Engineer: The target is a NEAT domain of iron-regulated surface determinant protein H from Staphylococcus aureus, and the binder is an antibody Fv.

Target sequence: TADNWRPIDFQMKNDKGERQFYHYASTVEPATVIFTKTGPIIELGLKTASTWKKFEVYEGDKKLPVELVSYDSDKDYAYIRFPVSNGTREVKIVSSIEYGENIHEDYDYTLMVFAQPITNNPDDYVD

Starting design: VH: QVQLQESGPGLVKPSETLSLTCTVSGFDEVFNLYHWVRQAPGKGLEWLGVITGSGNTEYNTPFTSRLTISVDTSKNQFSLKLSSVTAADTAVYYCARGFLYVFDHWGQGTLVTVSS VL: EIVLTQSPDFQSVTPKEKVTITCRASQSVGNRLHWYQQKPDQSPKLLIKHATTRESGIPSRFSGSGSGTDFTLTINSLEAEDAATYYCQQGHSSPLTFGQGTKLEIK

What is the site like?

Analyst: It is mostly strands, with adjoining loops and a little helix. Target L46, W52, F55, V66, L68, Y71 and I80 offer nonpolar surface, alongside the acidic E67, D74, D76, E98 and E101 and the basic K53 and R81. Numbering runs sequentially along each chain, and antibody residues are marked VH or VL. All structures and binding effects here are computed, and would need experiments to confirm them.

Engineer: What do VH N56->R and VH F99->N do?

Analyst: The design ranks far higher and becomes the parent sequence. VH R56 trades a hydrogen bond to the target V69 backbone for packing on that residue and a salt bridge to target E67, despite lying near target R81. VH F99 touched target S50, W52 and K53, whereas asparagine touches only K53. VH F31 also reaches target I80. The new charge pair plausibly helps, but the mutations' effects cannot be separated.

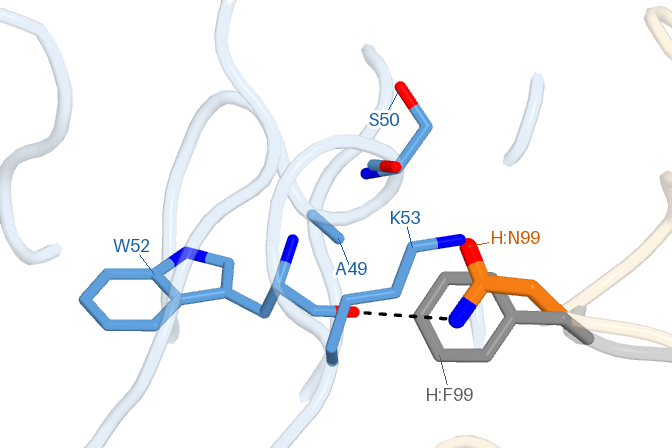
VH F99->N, with the old side chain gray, the new one orange, and target A49, S50, W52 and K53 blue. Here and below, any dashes link polar atoms that lie close in one sampled model; only those that persist from model to model count as bonds in the text.

Engineer: How about VH V30->R with VH S54->I?

Analyst: Predicted binding is greatly reduced, so neither is kept. VH V30 rested against target V66, E67 and L68, while arginine turns to target K53 and E98. VH I54 touches target V69 but loses serine's hydrogen bond to E67, and VH F31 leaves target W52 and A78. A new salt bridge to E98 apparently cannot repay these losses.

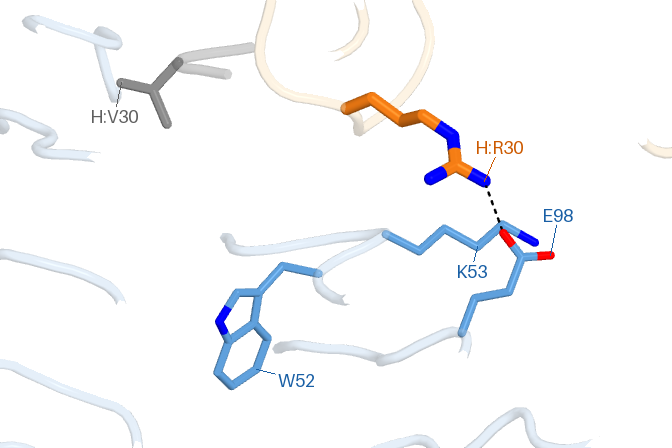
VH V30->R near target W52, K53 and E98, with the old binder laid onto the new pose.

Engineer: And VH G53->R, VH D104->E and VL R32->K?

Analyst: This design ranks slightly higher, and all three carry forward. Neither VH position had a steady contact before. Now VH R53 pairs with target E67 and hydrogen-bonds to the V66 backbone, while the longer VH E104 reaches target K53. VL K32 exchanges hydrogen bonds to the target S73 and D74 backbone for a salt bridge to D76. Better charge matching may explain the small gain.

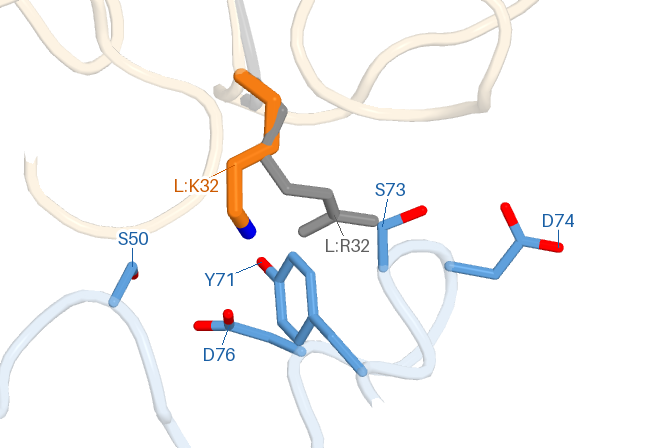
VL R32->K with target S50, Y71, S73, D74 and D76.

Engineer: What happens with VH V30->L, VH F31->I and VH Y101->F?

Analyst: The modelled interaction gets much weaker, and the parent sequence stays. VH F31 spanned target L46, W52, F55, L68, A78 and I80, but isoleucine retains only W52 and L68. VH L30 shifts toward target F55 and I80, and VH F101 keeps target Y71 but loses S73. Removing the broad ring at VH 31 is a likely cause, though it is not isolated.

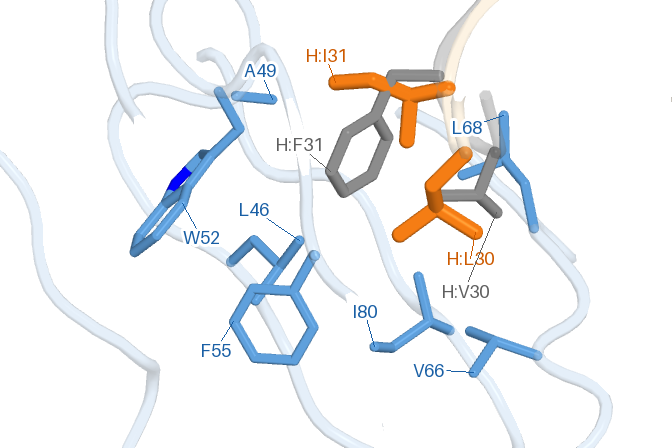
VH F31->I and VH V30->L among target L46, W52, F55, V66, L68 and I80.

Engineer: What about VL T53->Y and VL H92->R?

Analyst: Predicted binding is essentially unchanged, and the pair is not adopted. VL R92 turns histidine's hydrogen bond with target D74 into a salt bridge. VL Y53 keeps threonine's contact with target G100 but loses E101. Gains and losses may cancel.

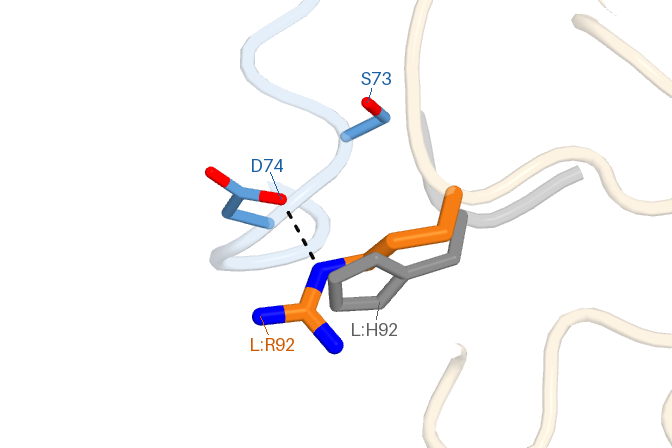
VL H92->R beside target S73 and D74.

Engineer: How do VH V30->L, VH L33->T and VL T53->N fare?

Analyst: Together they are predicted to be deleterious and are dropped. VH L30 leaves target V66, E67 and L68 for W52 and F55, while VH F31 loses F55, suggesting that leucine competes for the ring's space. VH 33 only grazes target L68 either way. VL N53 loses target E101 and scarcely reaches G100, which could also contribute.

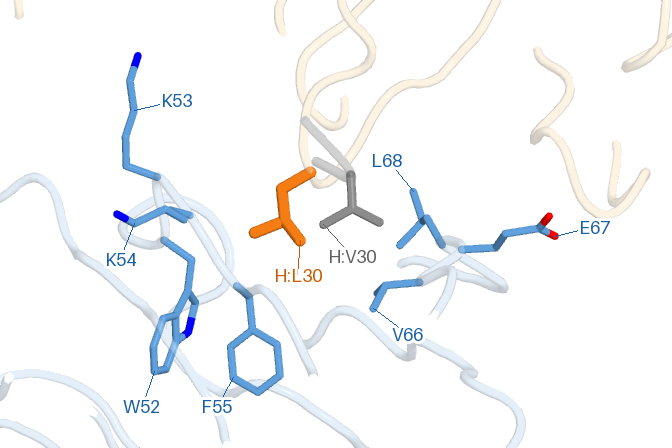
VH V30->L with target W52, F55, V66, E67 and L68.

Engineer: What does VH Y101->L do alone?

Analyst: Predicted binding is slightly improved, making this the parent sequence. Tyrosine lay against target Y71 and S73, and leucine keeps only Y71. The backbone hydrogen bond to target S73 passes from VL H92 to VL G91, and VH R53 loses its salt bridge to target E67. A ring seems unnecessary here, but the contacts do not clearly explain the gain.

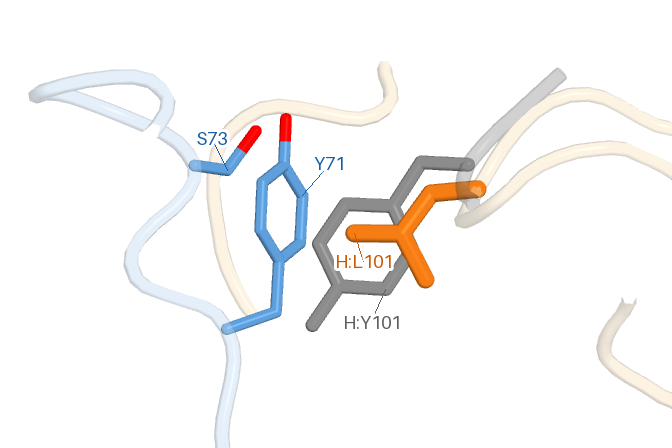
VH Y101->L next to target Y71 and S73.

Engineer: And VL K32->H?

Analyst: It is predicted to be neutral, so lysine stays. Histidine keeps the hydrogen bond to the target S73 backbone and packs against that residue, but gives up the salt bridge to target D76. That charge pair appears replaceable.

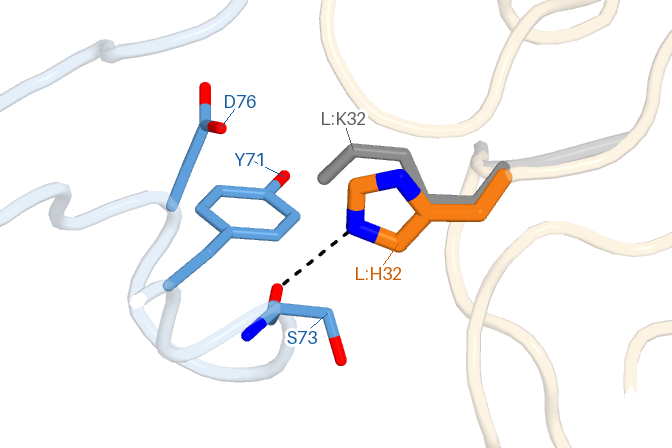
VL K32->H with target Y71, S73 and D76.

Engineer: What follows from VH R53->F, VH R56->K and VH E104->K?

Analyst: The design ranks far lower and is set aside. VH F53 loses arginine's hydrogen bond to the target V66 backbone. VH K56 bonds to the target V69 backbone but no longer pairs with E67. VH K104 puts a positive charge beside target K53, where glutamate made a salt bridge. Any of these could hurt.

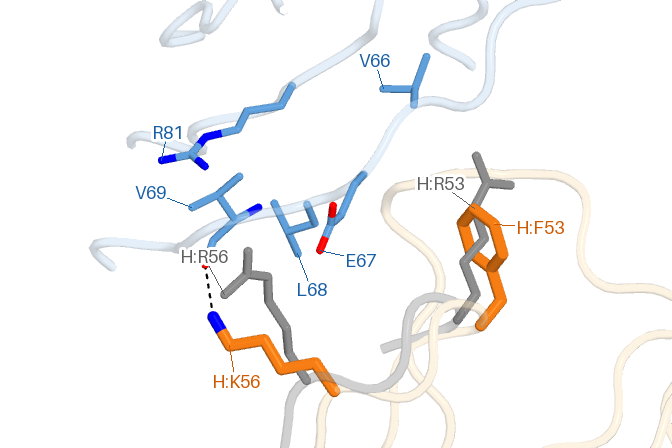
VH R56->K and VH R53->F near target V66, E67, L68, V69 and R81.

Engineer: How about VH R56->N with VH N99->H?

Analyst: The modelled interaction gets weaker, so the parent sequence stands. VH H99 preserves asparagine's hydrogen bond to the target W52 backbone and adds contact with S50. VH N56 loses the salt bridge to target E67, although VH R53 takes it over. VH F31 also loses target L68 and I80, so poorer packing may matter as much as charge.

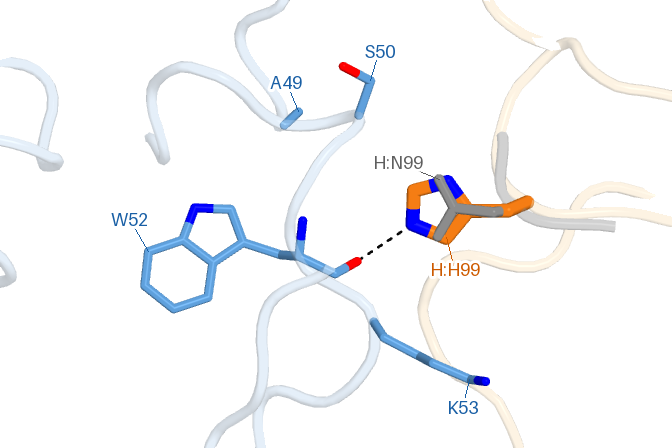
VH N99->H with target A49, S50, W52 and K53.

Engineer: What do VL K49->Y and VL R54->H give?

Analyst: Predicted binding is reduced, and both are left out. The framework residue VL K49 formed a salt bridge with target E98, as VL R54 did with target E101. Their replacements hydrogen-bond to the same partners without pairing charges, and VH E104 loses its bridge to target K53. This acidic patch seems to prefer positive side chains.

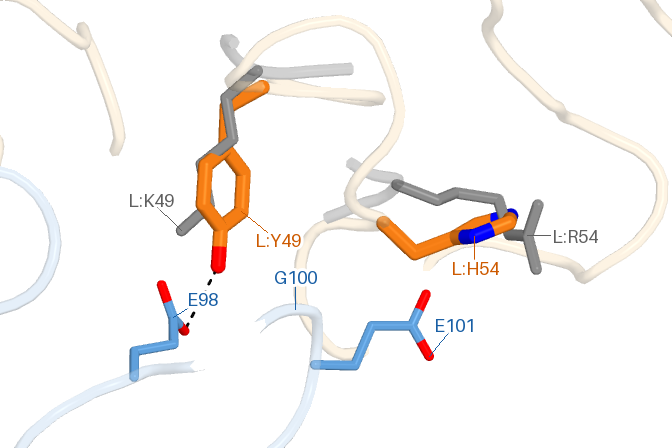
VL K49->Y and VL R54->H beside target E98, G100 and E101.

Engineer: And VH F31->Y, VH L33->Y and VH R53->L?

Analyst: This design ranks far lower and is not kept. Previously VH F31 sat among nonpolar target residues, VH L33 brushed target L68, and VH R53 bonded to the target V66 backbone. The mutant cannot be placed reliably, so its contacts offer no explanation. Burying a hydroxyl at VH 31 might be costly, but that is conjecture.

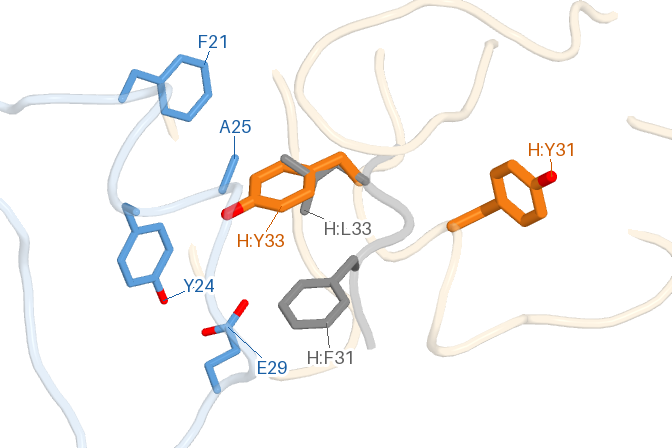
VH F31->Y and VH L33->Y with target F21, Y24, A25 and E29, the old binder laid onto the new pose.

Engineer: What about VH R53->G, VH R56->N and VH N99->L?

Analyst: The combination is predicted to be strongly deleterious and is discarded. VH G53 loses the bond to target V66, and VH N56 offers target E67 a hydrogen bond in place of a salt bridge. VH L99 swaps the target W52 backbone bond for contact with K53, while VH F31 loses target F55. Removing both arginines plausibly loosens the hold around E67.

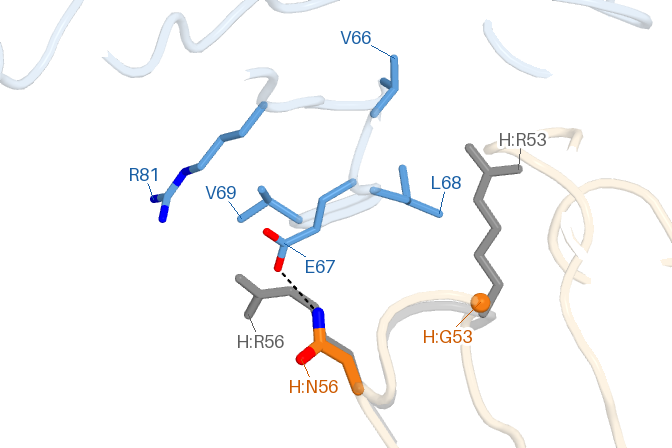
VH R56->N and VH R53->G near target V66, E67, L68, V69 and R81.

Engineer: How does VH T52->F compare?

Analyst: It ranks lower, so threonine remains. Threonine hardly reached target L68, whereas phenylalanine packs against L68 and S70. However, VH F31 loses target I80, VH R53 its bond to target V66, and VH S54 its contact with target E67. The extra bulk seems to displace its neighbours.

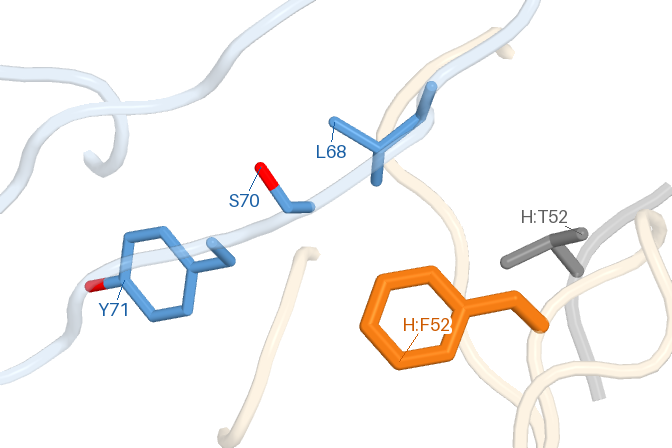
VH T52->F with target L68, S70 and Y71.

Engineer: And VH N99->L by itself?

Analyst: Predicted binding is about unchanged, and asparagine is retained. Leucine replaces the hydrogen bond to the target W52 backbone with packing on target K53, which loses its salt bridge to VH E104. This tolerance suggests that the large drop when VH L99 accompanied VH G53 and VH N56 came mainly from losing the arginines.

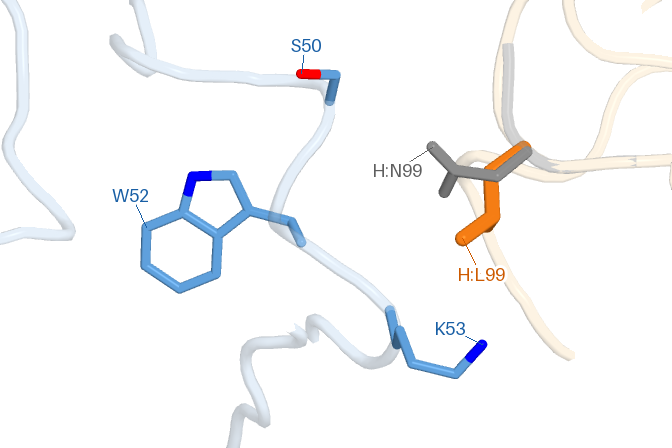
VH N99->L beside target S50, W52 and K53.

Engineer: Which design ranks highest overall?

Analyst: The one carrying VH G53->R, N56->R, F99->N, Y101->L and D104->E, plus VL R32->K. It ranks far higher than the start, and its interface is predicted with confidence.

Final design: VH: QVQLQESGPGLVKPSETLSLTCTVSGFDEVFNLYHWVRQAPGKGLEWLGVITRSGRTEYNTPFTSRLTISVDTSKNQFSLKLSSVTAADTAVYYCARGNLLVFEHWGQGTLVTVSS VL: EIVLTQSPDFQSVTPKEKVTITCRASQSVGNKLHWYQQKPDQSPKLLIKHATTRESGIPSRFSGSGSGTDFTLTINSLEAEDAATYYCQQGHSSPLTFGQGTKLEIK

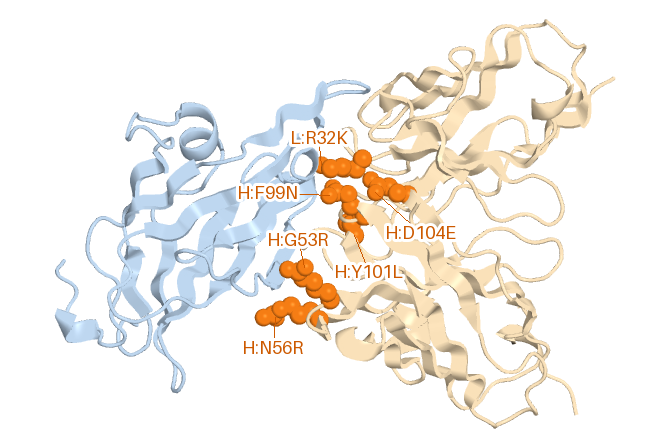
The whole final complex, with the target pale blue, the binder pale orange, and side chains that differ from the start as orange spheres.

Engineer: What does this target want from a binder?

Analyst: The predictions favor phenylalanine at VH 31 against target L46, W52, F55, L68 and I80, with a compact valine at VH 30 and leucines at VH 100 and 101 on target Y71. Around that core they favor arginines at VH 53 and 56 near target V66 and E67, and positive side chains at VL 49 and 54 facing target E98 and E101. Most of these preferences rest on combined mutations, and VH 100 on contacts alone. VH 99 accepts asparagine or leucine, and VL 32 lysine or histidine.

Designs rank lower when they add bulk at VH 30 or 52, replace VH F31, remove the basic residues facing target E67, E98 and E101, or put lysine at VH 104 beside target K53. New contacts tend not to improve predicted binding when they cost VH F31 its packing.